Client: What is the target, and where is its site?

Consultant: It is an iron siderophore-binding protein from Cyanophyceae, possibly just one domain. The site spans helices, strands and loops, mixing aromatic, polar and charged side chains. All structures and binding effects here are computed, not measured.

Client: The target sequence is: MGETCVPAHPKRVIILSPFSLLSNALTLGVKPIGSTVHSIQDLNANYPSEQAHLGEEIEGIQQIGLATDPNLEKILLLKPDLILAWEDARAIYPLLSQIAPTVVVPSNMPNWKEPKWKDQFSFVAEVLGKEAVAQKVMNKYYQRLEELKVALGNRYQNQTISVASAIGYNNFTFVKNSFIGSILDELGLQRPPAQNVVAPNGAIYNISEERLEILDGDILFFPVHNIGAREAYEKLKHKPLWKKLKAVQKGQVYLVDFWAWIVWDDPSAASVVIDDLYKYLVNAP

The starting 92-residue minibinder is: SLISELADAAKKYGADFLIAAIQAQNMEEENEDADLEEILDMLMDDEDNDEFFEELDEDELEEFKEALIEFVEVISFEELWYLLFSFDDELR

A model of the two together, with the target as the first chain:
Amino acid sequence: MGETCVPAHPKRVIILSPFSLLSNALTLGVKPIGSTVHSIQDLNANYPSEQAHLGEEIEGIQQIGLATDPNLEKILLLKPDLILAWEDARAIYPLLSQIAPTVVVPSNMPNWKEPKWKDQFSFVAEVLGKEAVAQKVMNKYYQRLEELKVALGNRYQNQTISVASAIGYNNFTFVKNSFIGSILDELGLQRPPAQNVVAPNGAIYNISEERLEILDGDILFFPVHNIGAREAYEKLKHKPLWKKLKAVQKGQVYLVDFWAWIVWDDPSAASVVIDDLYKYLVNAP
Amino acid sequence: SLISELADAAKKYGADFLIAAIQAQNMEEENEDADLEEILDMLMDDEDNDEFFEELDEDELEEFKEALIEFVEVISFEELWYLLFSFDDELR
């Protein structure tokens, strides 16, 4: 993909955004020597909280600037043997390829299925020569899904599972072609009709408080990750249409980790989601 | 730099700036014949955004539009998405 020769066993890998490429590499047992970070706060705080289970694995990875402004001089000094970059780095591909063999992971390919996270993981595994590891990871994912599906039984066959969040004055819902939408679909869990659609990037972003019926389901998972999102949730709880939601009236609203449910889009995030679904849908009294 | 200007816009307008940028990118994808000014007019006419835009006076609205135009064509969805969910009021 934009280069002709990649080492069979890269040892000095650099990751350029987004966050899922770093997580994919680590899941495949490849620890990069450097990676971009999400924000200045990530440089100071080590990593987002959803990576706590991977904390030891990211120790020692050099922070090579922001995703929006990678430090090419530092990258050069690190002497990588492979640069693995996301589609948005394509504009600087000529500069990157002068430093080391560079693979740009596409945002989409003609034969990839929505949502693309499994195909993206497989692509990264092929680039890193880790196809056998990827197969084991995906086999475990499907095994865990099958076990959860059996544990769920028929409990929810007539109920819908809503997934929605809020930041500022904006409410979001996550639809059929989202990461989380695909997991719920594989489990045979139903979505509210308003969320059983396809939308750009797997979400509907501009839901006002006058349209909160779009969030309506029998059970509502509400990802939160920081003070701002929790504050938006606290404001939303006082709105008249929020109080009319079925999940709210039944006390079936569950706060979950935003990084795992919405952002990472990878096998390690899927494992956290499965744990949460056990917690709230299987183990609830 | 573009990054410092993006950071300044996000500090001034909060998460709503990043959400507006994402909406503008989605509208561009859905309206290939519309230029960015037309996309911004459509975004500002959307009733779901009224609460935010009513807080801005005419000078602030013009500055907001100029900032959006500068970033929408240059910053990828993945970077905007990441920034949106890395945004924290404690950073202000």

What does the binder change I19M do in the first round?

Consultant: It is predicted to diminish binding. Binder I19, in helix 2, rests against target N170, while the methionine variant cannot be placed reliably. A compact, branched side chain may fit better than a long, flexible one.

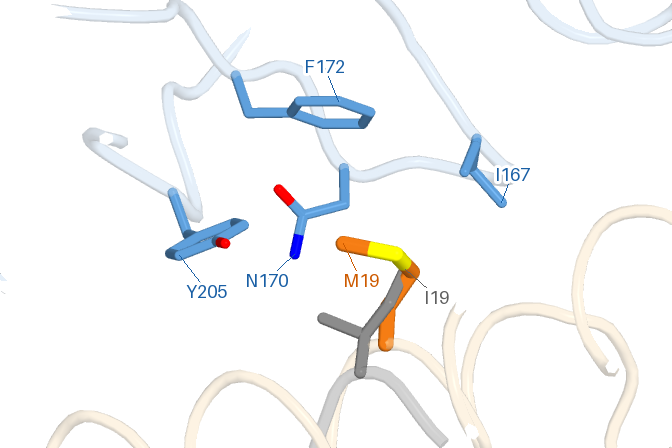
I19M near target N170 and Y205, with the old side chain gray, the new orange and target residues blue. Only one of the repeated predictions is pictured each time, with dashes for its possible hydrogen bonds; some don't hold up in repeat predictions, and the text doesn't count them.

Client: What about D88N+E90T?

Consultant: Predicted binding is weaker, and the pose becomes uncertain. In the binder's tail, D88 only grazes target N226 and E90 has no lasting contact. Two negative charges go, but the contacts don't explain the loss.

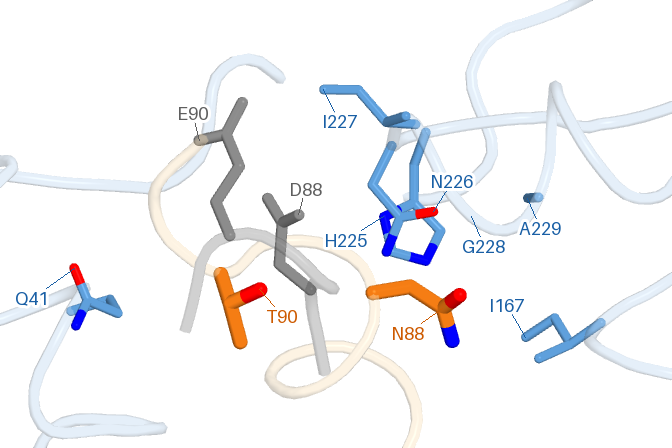
D88N+E90T laid onto the earlier pose, near target N226 and I227.

Client: And W81R?

Consultant: A predicted gain, making this the best design so far. In binder helix 6, the tryptophan lies against target F174, Y205 and I262. In a shifted pose, arginine instead forms a salt bridge with target D265 and hydrogen bonds to the backbone of I262 and V263. This patch apparently rewards a positive hydrogen-bond donor more than a large ring.

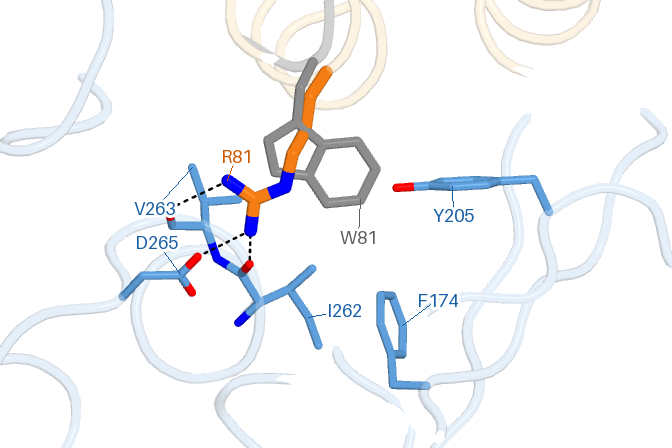
W81R among target F174, Y205, I262, V263 and D265.

Client: With R81 in place, how does R92E fare?

Consultant: Predicted binding is essentially unchanged, so R92 stays. Neither side chain at the binder's tip keeps hold of the target, which probably explains why charge reversal matters little.

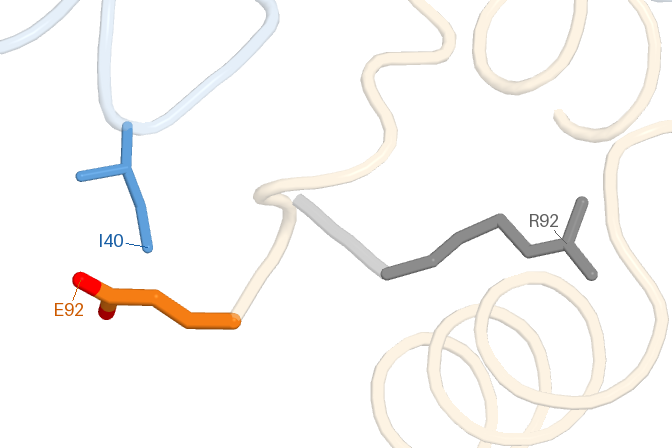
R92E near target I40, with the old binder laid onto the new pose.

Client: What does F77Y do?

Consultant: It is predicted to boost binding and is carried forward. Either ring, at the start of binder helix 6, sits against target N201 and Y205. Tyrosine adds a hydrogen bond to Y205, so the benefit likely comes from gaining a hydroxyl without sacrificing packing.

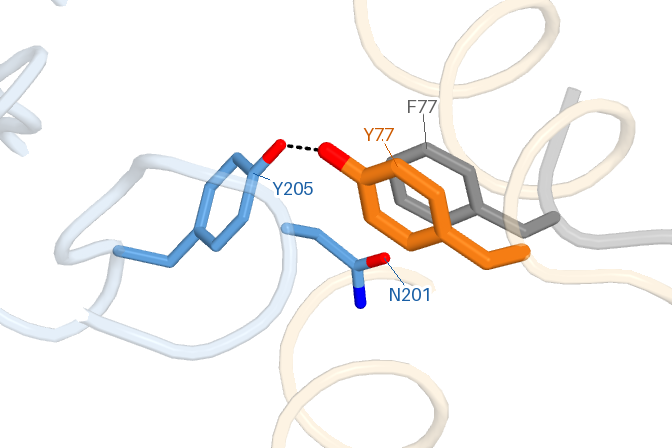
F77Y beside target N201 and Y205.

Client: How about S4Q?

Consultant: Predicted binding is about the same, and S4 remains. This helix 1 position makes no stable target contact with either residue, although the pose moves.

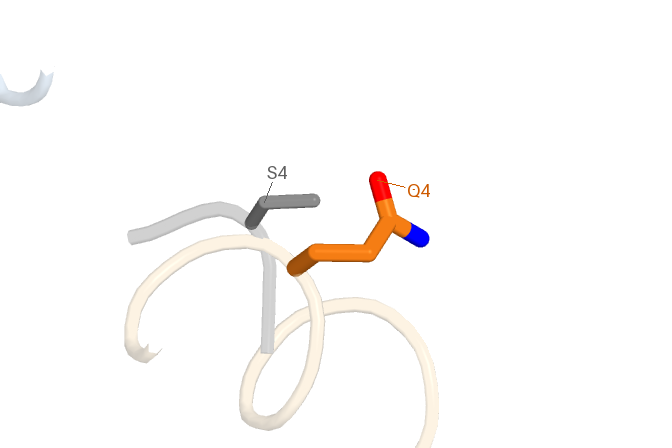
S4Q, with no target residue close enough to draw.

Client: And D48Q+Y77E?

Consultant: A large predicted loss, with no dependable pose. Binder D48, in helix 4, has a salt bridge to target R211 and a hydrogen bond to S208. Glutamine cannot supply that charge, and glutamate at 77 lacks the ring that meets target Y205. Either change could be responsible.

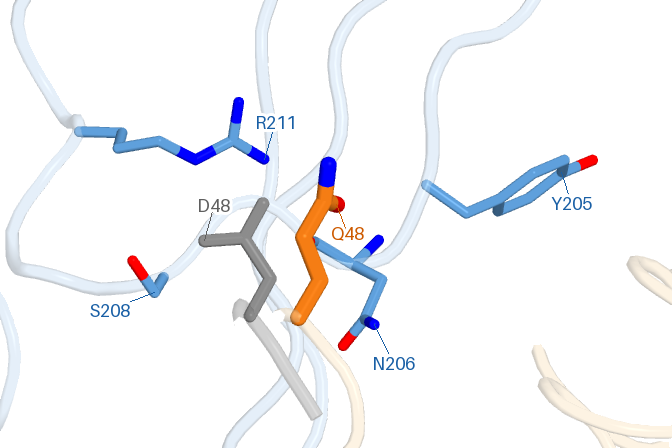
D48Q near target S208 and R211.

Client: What happens with Y77P?

Consultant: It is inferior by the score. Proline only brushes target N201, giving up the packing and hydrogen bond with Y205. The pose shifts, and binder R81 loses its bond to the target's V263 backbone. Proline seems too short to replace the ring.

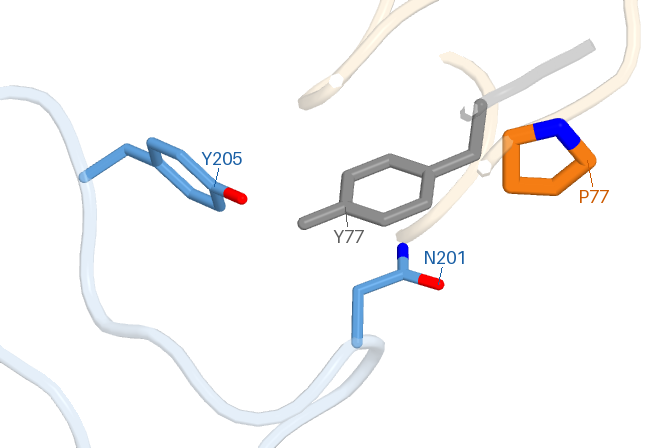
Y77P beside target N201 and Y205.

Client: And R81D?

Consultant: Predicted binding is sharply reduced, and no convincing pose emerges. Aspartate cannot donate arginine's hydrogen bonds to the backbone of target I262 and V263, and it would probably repel D265.

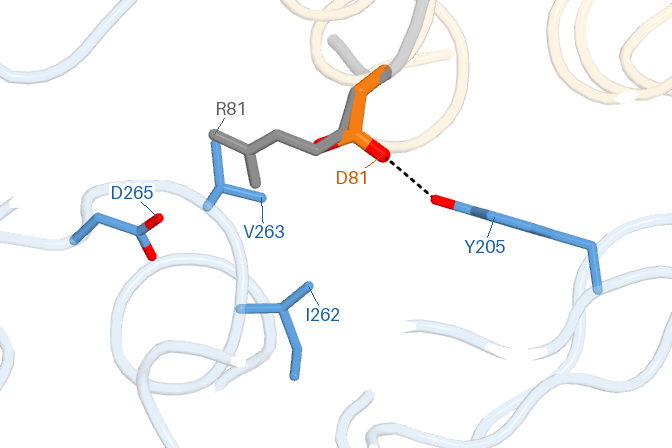
R81D near target I262, V263 and D265.

Client: What about Y77Q+R81M?

Consultant: Predicted binding is far weaker, again without a trustworthy pose. Glutamine removes the ring against target N201 and Y205, while methionine has length but no charge for D265. Their separate costs are unknown.

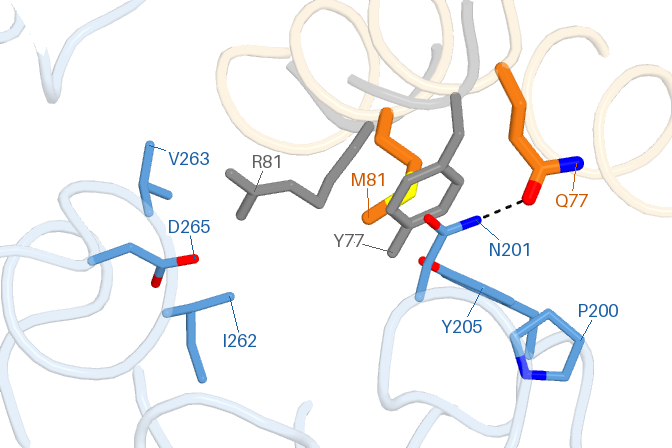
Y77Q+R81M near target N201, Y205 and D265.

Client: How does I3E+E90D compare?

Consultant: Predicted binding hardly moves, so neither change is kept. In helix 1, binder I3 touches target S39 and T68; glutamate, in a shifted pose, keeps T68 and hydrogen bonds to it. Binder position 90 stays negative beside target E231, so any repulsion presumably persists.

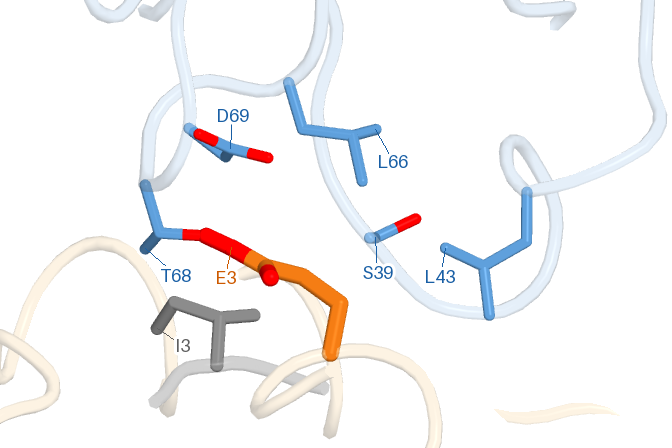
I3E near target S39 and T68.

Client: And Y82D+S86T?

Consultant: A large predicted gain, and the pair joins the best design so far. Both sit in binder helix 6. Y82 leans on target F19, H38 and V263, whereas aspartate keeps F19 and hydrogen bonds to its backbone. S86 touches target I40, whereas threonine nestles against F19, H38 and W259 and bonds to the H38 backbone. The pose shifts too. Short polar side chains may let the helix settle against the target's backbone, but neither change can take sole credit.

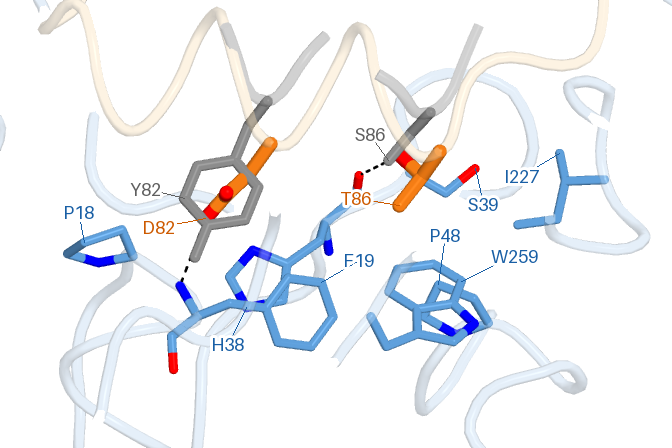
Y82D+S86T near target F19, H38 and W259.

Client: From there, what does D88I do?

Consultant: It is far inferior by the score. Binder D88 now touches target I227 and bonds through its backbone to Q41, despite lying near the like-charged E231. Isoleucine meets target F258 instead, in a different pose. Aspartate may help hold the tail in position.

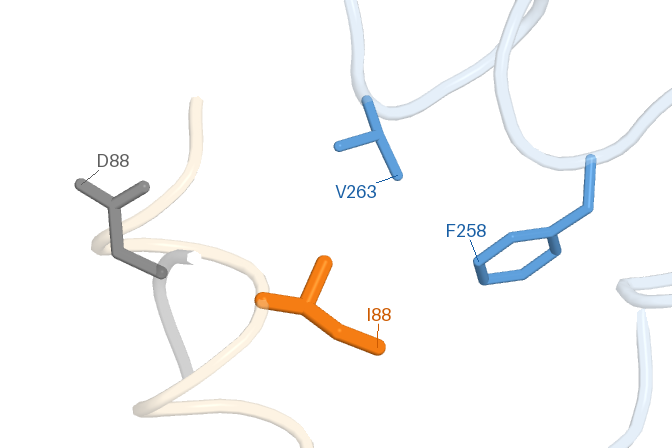
D88I near target F258 and V263, with the old binder laid onto the new pose.

Client: And R92E on this design?

Consultant: Predicted binding is again about level, and R92 stays. Arginine merely skims target Q41, and glutamate finds no regular partner, so little seems at stake.

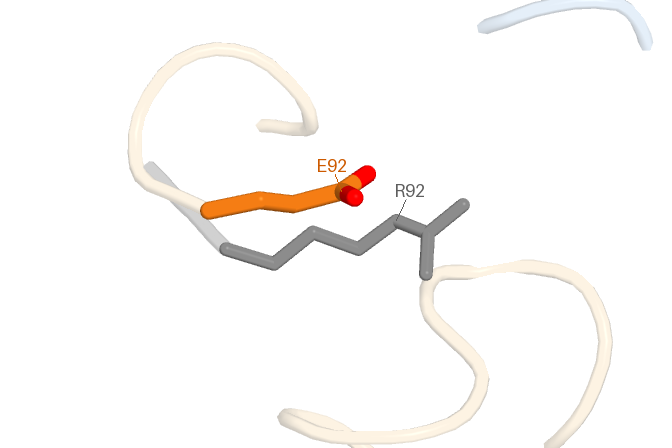
R92E, with no target residue close enough to draw.

Client: What about D82R?

Consultant: It is predicted to diminish binding. Arginine still touches target F19 but loses the hydrogen bond to its backbone. Binder S76 also loses a backbone hydrogen bond to target D88. A small acceptor appears to suit this spot better than a long donor.

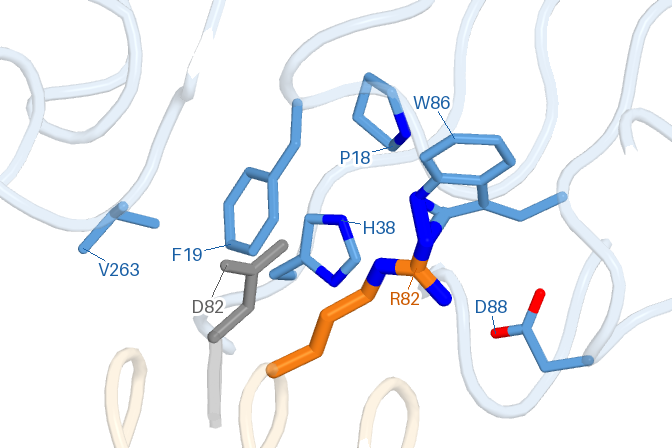
D82R near target P18, F19 and H38.

Client: How does T86N fare?

Consultant: Predicted binding is practically unchanged, so T86 stays. Asparagine keeps the bond to the target's H38 backbone and the packing on H38 and W259. It loses touch with F19, apparently at little cost.

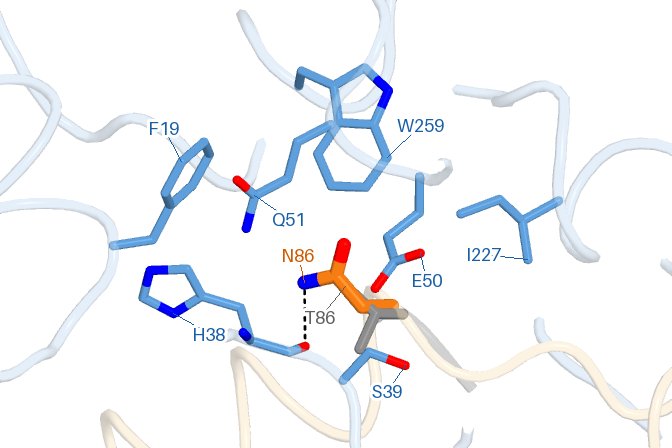
T86N near target F19, H38 and W259.

Client: And E78P+D89A?

Consultant: Predicted binding is greatly reduced. Binder E78, in helix 6, touches target P18, hydrogen bonds to W86 and forms a salt bridge with K116. Proline contacts W86 and S107 but makes neither polar link, and may distort the helix; binder D82 also loses its bond to target F19. In the tail, D89 scarcely reaches target G168, and alanine has no steady contact. E78P is the likelier cause, though it is not tested alone.

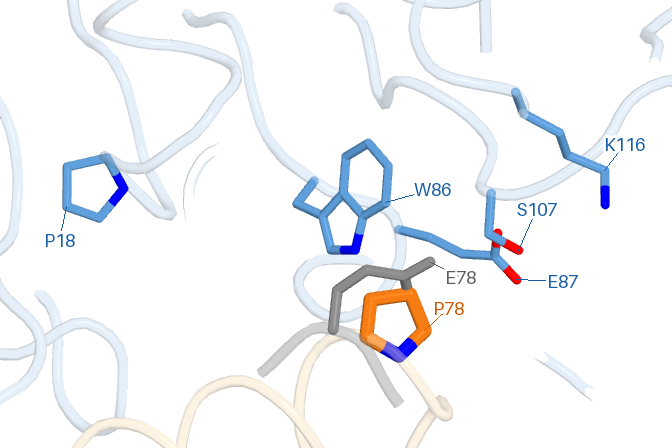
E78P near target P18, W86, S107 and K116.

Client: Which design comes out best overall?

Consultant: The one with F77Y+W81R+Y82D+S86T. Its predicted binding is far stronger than the starting design's, and its interface is modelled with confidence. Its sequence is: SLISELADAAKKYGADFLIAAIQAQNMEEENEDADLEEILDMLMDDEDNDEFFEELDEDELEEFKEALIEFVEVISYEELRDLLFTFDDELR

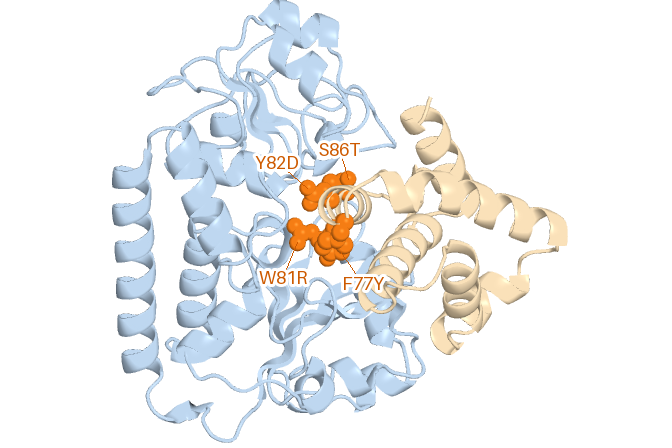
The final complex, with the target pale blue, the binder pale orange and side chains that differ from the start as orange spheres.

Client: So what does this target want from a binder?

Consultant: The predictions favor an interface centered on binder helix 6. They prefer tyrosine at 77, packing against and bonding to target Y205, and arginine at 81, reaching target D265 and the nearby backbone. They also favor short polar residues at 82 and 86 that bond to the backbone of target F19 and H38: aspartate at 82, and threonine or asparagine at 86.

Binder F85, never varied, lies among target I167, F172, F258 and other hydrophobic residues. Binder D48 and E78 pair with target R211 and K116 and look worth keeping, though each is changed only in a pair. The predictions also favor retaining binder I19 and D88, while positions 4 and 92 tolerate the changes tried. They argue against losing the ring at 77, a negative charge at 81, arginine at 82, isoleucine at 88 and probably proline at 78.